Antibody variants against an XRE family transcriptional regulator

Target, an XRE family transcriptional regulator from Enterobacterales: MSSDYEKKLKEIRVSEGLTQAEFADITGVNIGTIKNYESGNREVGLSVVDRVIKSRDFEKYTIWLMTGKTNEAAGQISPSLSPDGQERTSPSQTSRKTGTRRG

Starting antibody Fv: VH: EVQLVQSGAEVKKPGSSVKVSCKASGGTLSNYIVSWVRQAPGQGLEWMGGIFPGFGLANYAQKFQGRVTITADESTSTAYMELSSLRSEDTAVYYCARQPIFLPEGDDPSWGQGTLVTVSS VL: NFMLTQPHSVSESPGKTVTISCTRSSGNIDHLYVYWYQQRPGSAPTTVIYRDSNRPSGVPDRFSGSIDSSSNSASLTISGLKTEDEADYYCQSHGNNDNDEVFGGGTKLTVL

A model of the two together, with the target as the first chain:
Amino acid sequence: MSSDYEKKLKEIRVSEGLTQAEFADITGVNIGTIKNYESGNREVGLSVVDRVIKSRDFEKYTIWLMTGKTNEAAGQISPSLSPDGQERTSPSQTSRKTGTRRG
Amino acid sequence: EVQLVQSGAEVKKPGSSVKVSCKASGGTLSNYIVSWVRQAPGQGLEWMGGIFPGFGLANYAQKFQGRVTITADESTSTAYMELSSLRSEDTAVYYCARQPIFLPEGDDPSWGQGTLVTVSS
Amino acid sequence: NFMLTQPHSVSESPGKTVTISCTRSSGNIDHLYVYWYQQRPGSAPTTVIYRDSNRPSGVPDRFSGSIDSSSNSASLTISGLKTEDEADYYCQSHGNNDNDEVFGGGTKLTVL
Repeated sequence: MSSDYEKKLKEIRVSEGLTQAEFADITGVNIGTIKNYESGNREVGLSVVDRVIKSRDFEKYTIWLMTGKTNEAAGQISPSLSPDGQERTSPSQTSRKTGTRRG
Repeated sequence: EVQLVQSGAEVKKPGSSVKVSCKASGGTLSNYIVSWVRQAPGQGLEWMGGIFPGFGLANYAQKFQGRVTITADESTSTAYMELSSLRSEDTAVYYCARQPIFLPEGDDPSWGQGTLVTVSS
Repeated sequence: NFMLTQPHSVSESPGKTVTISCTRSSGNIDHLYVYWYQQRPGSAPTTVIYRDSNRPSGVPDRFSGSIDSSSNSASLTISGLKTEDEADYYCQSHGNNDNDEVFGGGTKLTVL
């Protein structure tokens, strides 16, 4: 089973409410690279992962991106899926420990 | 506390390859990014590439694509950088450095002592 | 081509404050972390600031890092300057393409 920096990176972008162009601007990743890995045409390399975890807006996803785990005590979260009513972690009701907020 | 210990100086002929090792003494590389940086005599620092040893992900500076290979052996806590097709302008001190992947946890960043590679013309 | 421009040299007297700039020529410094390294003659570099403003253990609090969005630059500030601070200082951040980290050209700090 392939693992899935491509999927995880897209989940970060979508959960933050960002277009590909906005994500490129914030991370410094070339927009063509983002388009290619989101379409399945190219695997993600270390440079993309590295730029994302070094971005102030996305460093909170570092443990999840690299391991699939979270550490809420250290402020390390997963993205909430864009959702259609599944997105839960509503401020008043918690069901899972997914991302806190969106920018 | 954790020391990065690099292999010794090497003298190489043009066209050959060199492989420099970087061992984490008293620690691990698993939760770190390991970078390779070189410094030619009298010059500044130049990034060559890096690796996430715990994940097997390596990345290379565009200038060195096709000539550099960076690997790691988790069982010995050692990273390696191999540079092929050596030229006289590759004469430099080669450093490894590690930085923690995760904040706020982890050890401080650290650097190896450097490895002089001399390419004789 | 460098993407990060530093002054070639700066000098200042003991006890005073010096600021070393690191200006990004293209792209936006606000989005990506900046790192600072000290290198004394004949020695390996050491990290004095990581992720813009954090100090590793053993780095005194008179070293500080900051970001100035309006000039697209980072700064290393050393207050209470001491003679042991005489060294070369390098900034680092991501370059313009997906694969490169970029160092500034280095600044020689002289303490007189």

The site is largely helical, with nonpolar target residues such as Leu46, Val49 and Met66 alongside charged ones such as Asp50, Arg51, Lys54 and Arg56. Binder residues are marked heavy or light, and unmarked residues are the target's. Numbering is sequential along each chain. All structures and changes in binding here are computed rather than measured.

Does heavy I33R + light G95Q reduce affinity for the target? Heavy Ile33 grazes Asp50, Ile53 and Lys54, while light Gly95 makes a backbone hydrogen bond to Arg51. Yes, predicted affinity falls below that of the starting baseline. No reliable pose emerges to explain why, and neither replacement can be singled out.

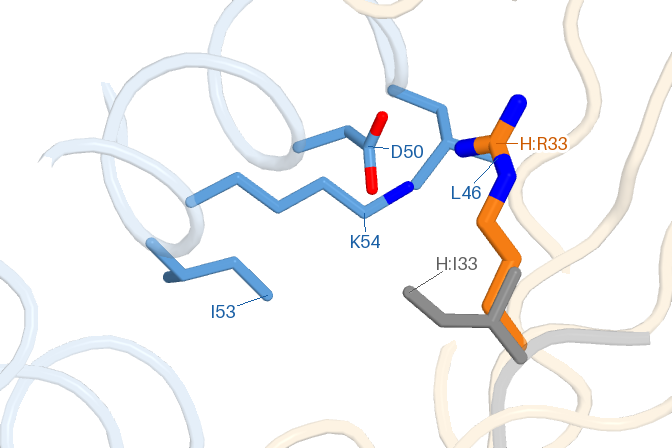
Heavy I33R is laid onto the baseline pose near Asp50, Ile53 and Lys54, with the old side chain gray, the new one orange and target residues blue. Only one of the repeated predictions is pictured each time, with dashes for its possible hydrogen bonds; the text goes by what most predictions agree on, which may be fewer bonds.

How does the heavy F52R + F55E candidate compare with the baseline? Heavy Phe52 rests against Leu46, Val49, Asp50, Ile53 and Met66, and heavy Phe55 against Met66. It is predicted to bind more weakly. Its pose is uncertain, but charged side chains may together suit this mostly nonpolar patch poorly.

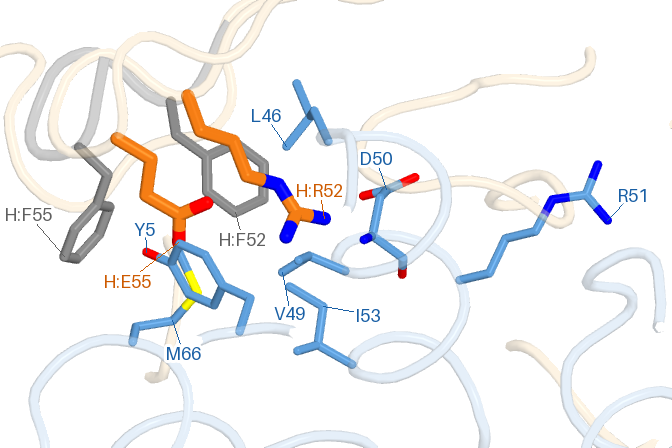
Heavy F52R + F55E is laid onto the baseline pose near Leu46, Val49, Ile53 and Met66.

How is binding affected by heavy F102N + light D52E? Heavy Phe102 touches Thr62, Ile63 and Met66, and light Asp52 forms a salt bridge with Arg56. Predicted binding hardly changes, so the baseline stays. Heavy Asn102 hydrogen-bonds to Glu59 and Gln76, and light Glu52 keeps the bridge. Heavy Ile101 and Leu103 now cover Thr62 and Ile63, perhaps compensating for the lost ring.

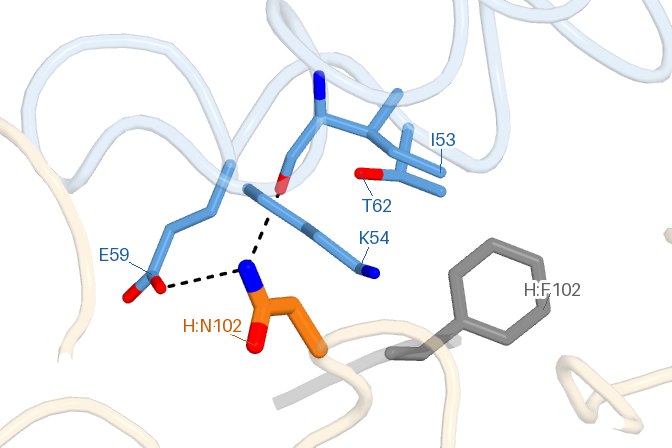
Heavy F102N appears near Glu59 and Thr62, with the old binder laid onto the new pose.

Does light H94L reduce affinity? Light His94 lies against Arg51 and Lys54. No, predicted affinity increases, and this candidate becomes the baseline. Leucine touches the same residues and may better suit the hydrocarbon stems of their side chains. Elsewhere, heavy Phe55 reaches Thr67 and light His31 hydrogen-bonds to Asp57.

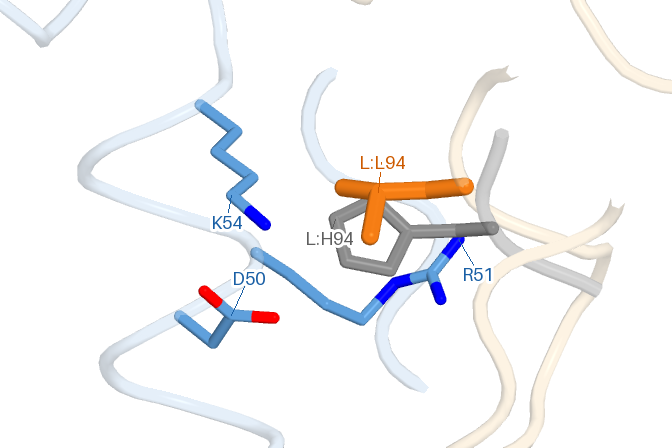
Light H94L is shown with Asp50, Arg51 and Lys54.

How does the light G95E candidate compare with the baseline? The glycine bonds to Arg51 through the backbone. Modelled binding is weaker. That bond survives, but the hydrogen bonds from light His31 to Asp57 and light Asn99 to Ser47 disappear, suggesting that a side chain here unsettles the surrounding loops.

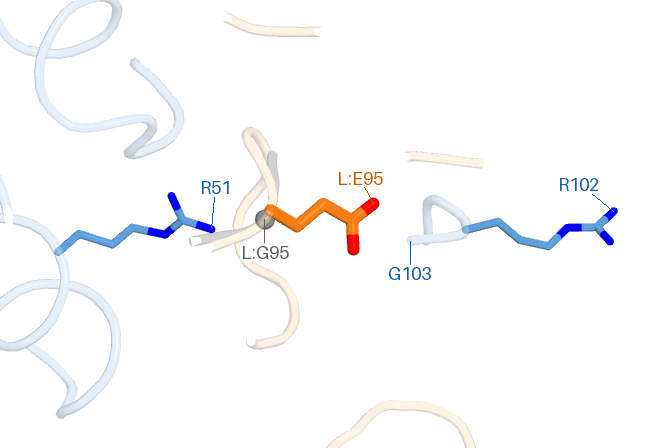
Light G95E is shown with Arg51, Arg102 and Gly103.

How is binding affected by light G95F, at the same glycine beside Arg51? Very negatively, according to the prediction. There is no dependable pose to inspect. Since glutamate also fares worse than glycine, this position probably needs glycine's small size or backbone freedom.

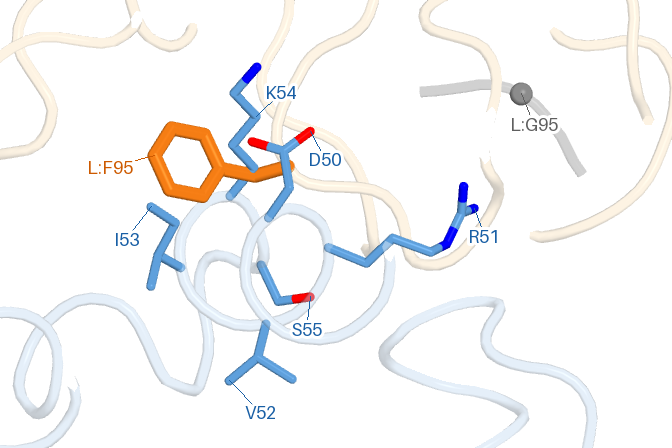
Light G95F is laid onto the baseline pose near Asp50, Arg51 and Lys54.

Does heavy Q99E reduce affinity? Heavy Gln99, in CDR-H3, has no lasting contact with the target. No, predicted affinity rises sharply, and the replacement joins the baseline. The glutamate forms a salt bridge with Lys54, the likely source of the gain, as it adds a complementary charge with little change in shape. Hydrogen bonds also appear from heavy Glu105 to Asn71 and light Asn97 to Asn30, while those to Asp57 and Ser47 are lost.

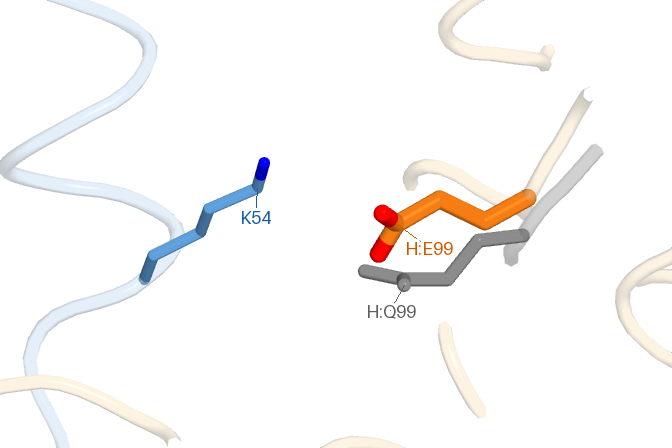
Heavy Q99E is shown with Lys54.

How does heavy F52L + light Y33E compare with the baseline? Heavy Phe52 touches Leu46, Asp50, Ile53 and Met66, while light Tyr33 lies against Lys54, Arg56 and Glu59. This candidate is expected to bind more weakly. The leucine reaches only Leu46. The glutamate keeps a backbone bond with Lys54 but puts negative charge near Glu59. Lost packing, repulsion or both could be responsible.

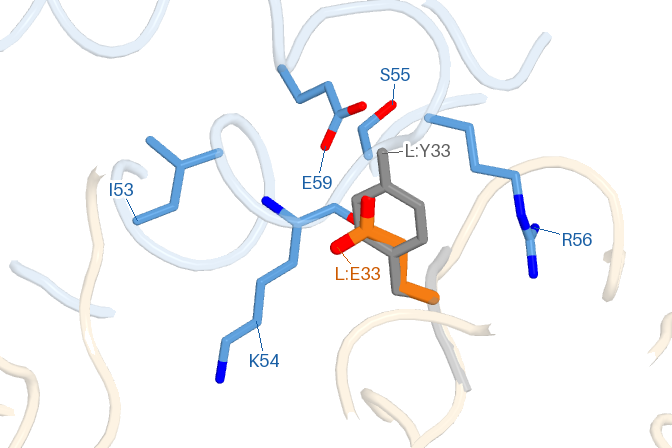
Light Y33E is shown with Lys54, Arg56 and Glu59.

How is binding affected by light D98E? Light Asp98 hydrogen-bonds to Thr33 and the backbones of Gly28 and Asn30. The predicted effect is negative. Glutamate keeps the Asn30 and Thr33 bonds but loses Gly28, and neighbouring light Asn97 loses its bonds to Gly28 and Asn30. The extra methylene probably disturbs a close fit between loops.

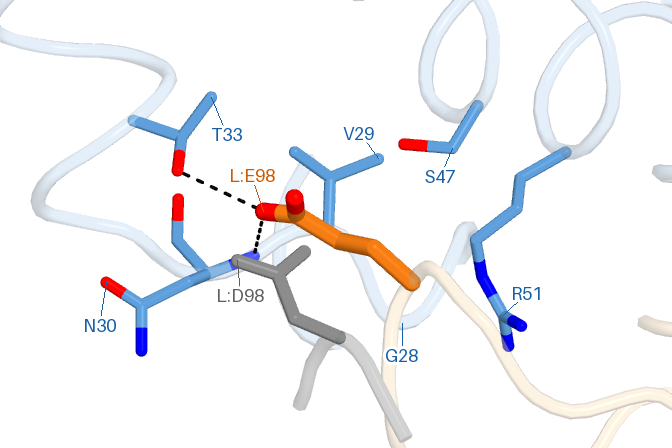
Light D98E is shown with Gly28, Val29, Asn30 and Thr33.

Does light D30Y + D52S reduce affinity? Both aspartates engage Arg56, light Asp30 by a backbone hydrogen bond and light Asp52 by a salt bridge. Yes, computed affinity drops steeply. Tyrosine keeps the backbone bond and leans on Arg56, but serine scarcely reaches it, and light Ile29 loses its own bond there. Removing negative charge around the arginine is a plausible cause, though the two replacements cannot be separated.

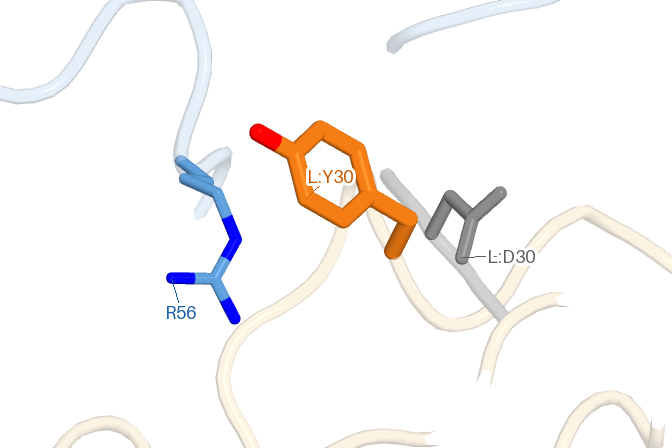
Light D30Y is shown with Arg56.

How does the heavy N59E candidate compare with the baseline? Heavy Asn59 sits against Leu46 and Ser47. It is predicted to bind about as well, and is not carried forward. Glutamate keeps the Ser47 contact, loses Leu46 and approaches the like-charged Asp50. The contacts do not explain why this costs so little.

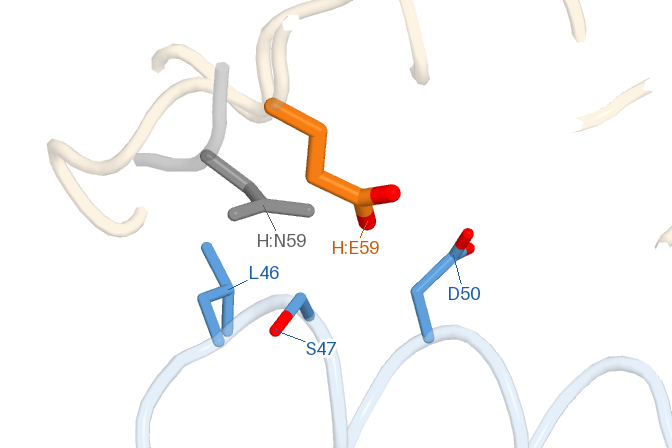
Heavy N59E is shown with Leu46, Ser47 and Asp50.

How is binding affected by light D30E, where the aspartate makes a backbone bond to Arg56? Negatively, in the model. Charge and bond both remain, but CDR-L3 loses hydrogen bonds to Gly28, Asn30 and Arg51. The longer side chain may shift how the light chain sits.

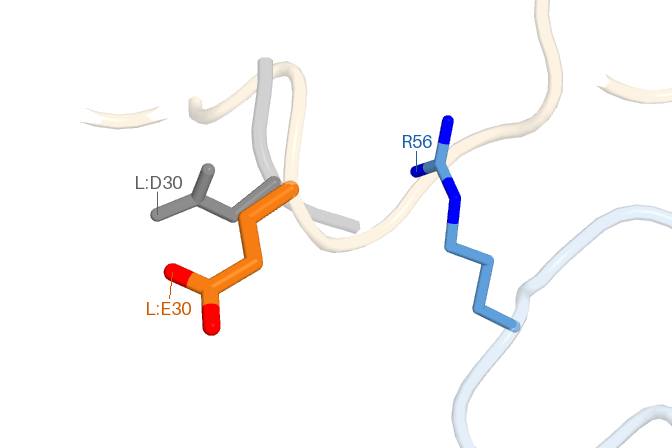
Light D30E is shown with Arg56.

Does heavy F55K reduce affinity? Heavy Phe55 contacts Met66 and Thr67. No, predicted affinity seems steady, and the baseline is unchanged. Lysine still touches Met66, presumably with its hydrocarbon stem. Heavy Ile101 settles against Ile53 and Met66, which may offset heavy Phe52 losing touch with Asp50 and Ile53.

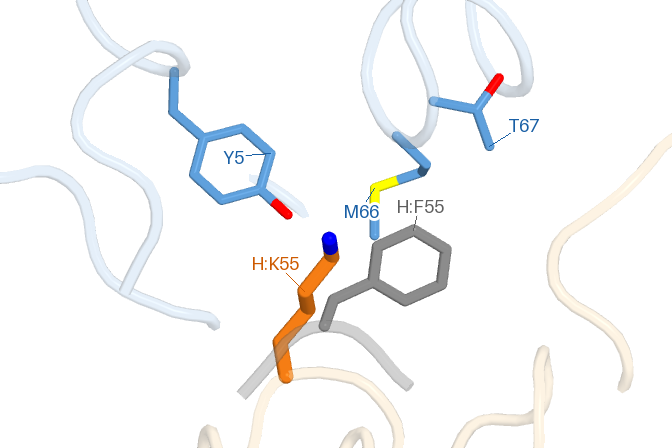
Heavy F55K is shown with Tyr5, Met66 and Thr67.

How does heavy F52M + A58T compare with the baseline? Heavy Phe52 touches Leu46, Asp50, Ile53 and Met66, while heavy Ala58 only brushes Leu46. This candidate is predicted to bind more tightly, and both replacements are kept. Methionine lies against Leu46 and Val49, threonine stays marginal, and heavy Leu57 gains contact with Gly45. A flexible nonpolar chain may fit this patch well, but neither replacement is tested alone.

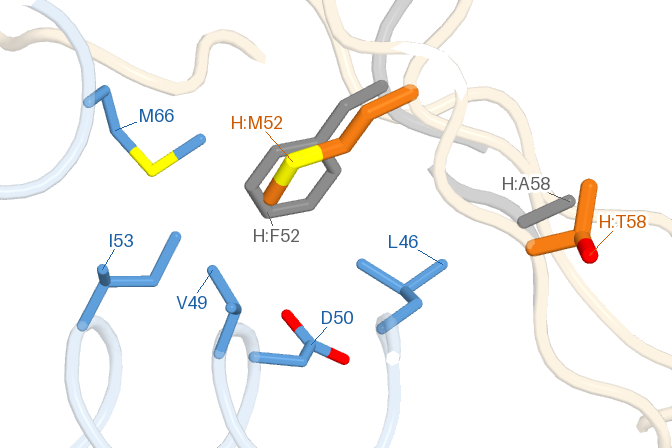
Heavy F52M + A58T is shown with Leu46, Val49, Ile53 and Met66.

How is binding affected by heavy I101Q + light V34Q? Heavy Ile101 skims Ile53, Thr62 and Met66, and light Val34 hardly meets Arg56. Predicted binding suffers badly. Both glutamines remain peripheral, so their own contacts do not explain it. CDR-L3 loses bonds to Gly28 and Asn30, which suggests that one or both original residues help hold the binding loops in place.

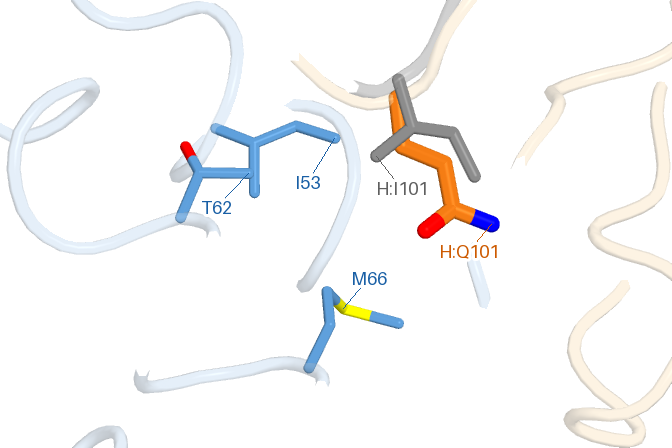
Heavy I101Q is shown with Ile53, Thr62 and Met66.

The best design overall carries heavy F52M + A58T + Q99E and light H94L. It is predicted to bind far more tightly than the start, with a confidently modelled interface.

Its sequence: VH: EVQLVQSGAEVKKPGSSVKVSCKASGGTLSNYIVSWVRQAPGQGLEWMGGIMPGFGLTNYAQKFQGRVTITADESTSTAYMELSSLRSEDTAVYYCAREPIFLPEGDDPSWGQGTLVTVSS VL: NFMLTQPHSVSESPGKTVTISCTRSSGNIDHLYVYWYQQRPGSAPTTVIYRDSNRPSGVPDRFSGSIDSSSNSASLTISGLKTEDEADYYCQSLGNNDNDEVFGGGTKLTVL

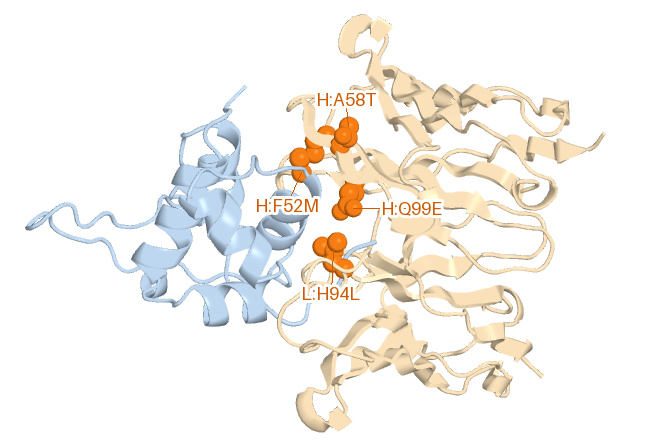
The final complex shows the target in pale blue and the binder in pale orange, with side chains that differ from the start as orange spheres.

The predictions favor a binder that meets the target's basic residues with both charge and packing. At Lys54 this means glutamate at heavy 99, with leucine at light 94 covering Arg51 as well. Around Arg56, the favored designs keep aspartate at light 30, tyrosine at light 33 and an acid at light 52. In CDR-L3, they keep glycine at light 95 and the short aspartate at light 98, which fits the target's Gly28 to Asn30 loop.

On the Leu46 and Val49 patch, the predictions favor nonpolar side chains, with heavy Met52, accompanied by heavy Thr58, faring best. Heavy 55, 59 and 102 appear more forgiving. The changes to avoid are adding bulk at light 95 and lengthening the aspartates at light 30 or 98. Paired replacements also argue, less specifically, against stripping acids from around Arg56, placing an acid beside Glu59, putting arginine at heavy 33 or 52, or making heavy 101 and light 34 polar.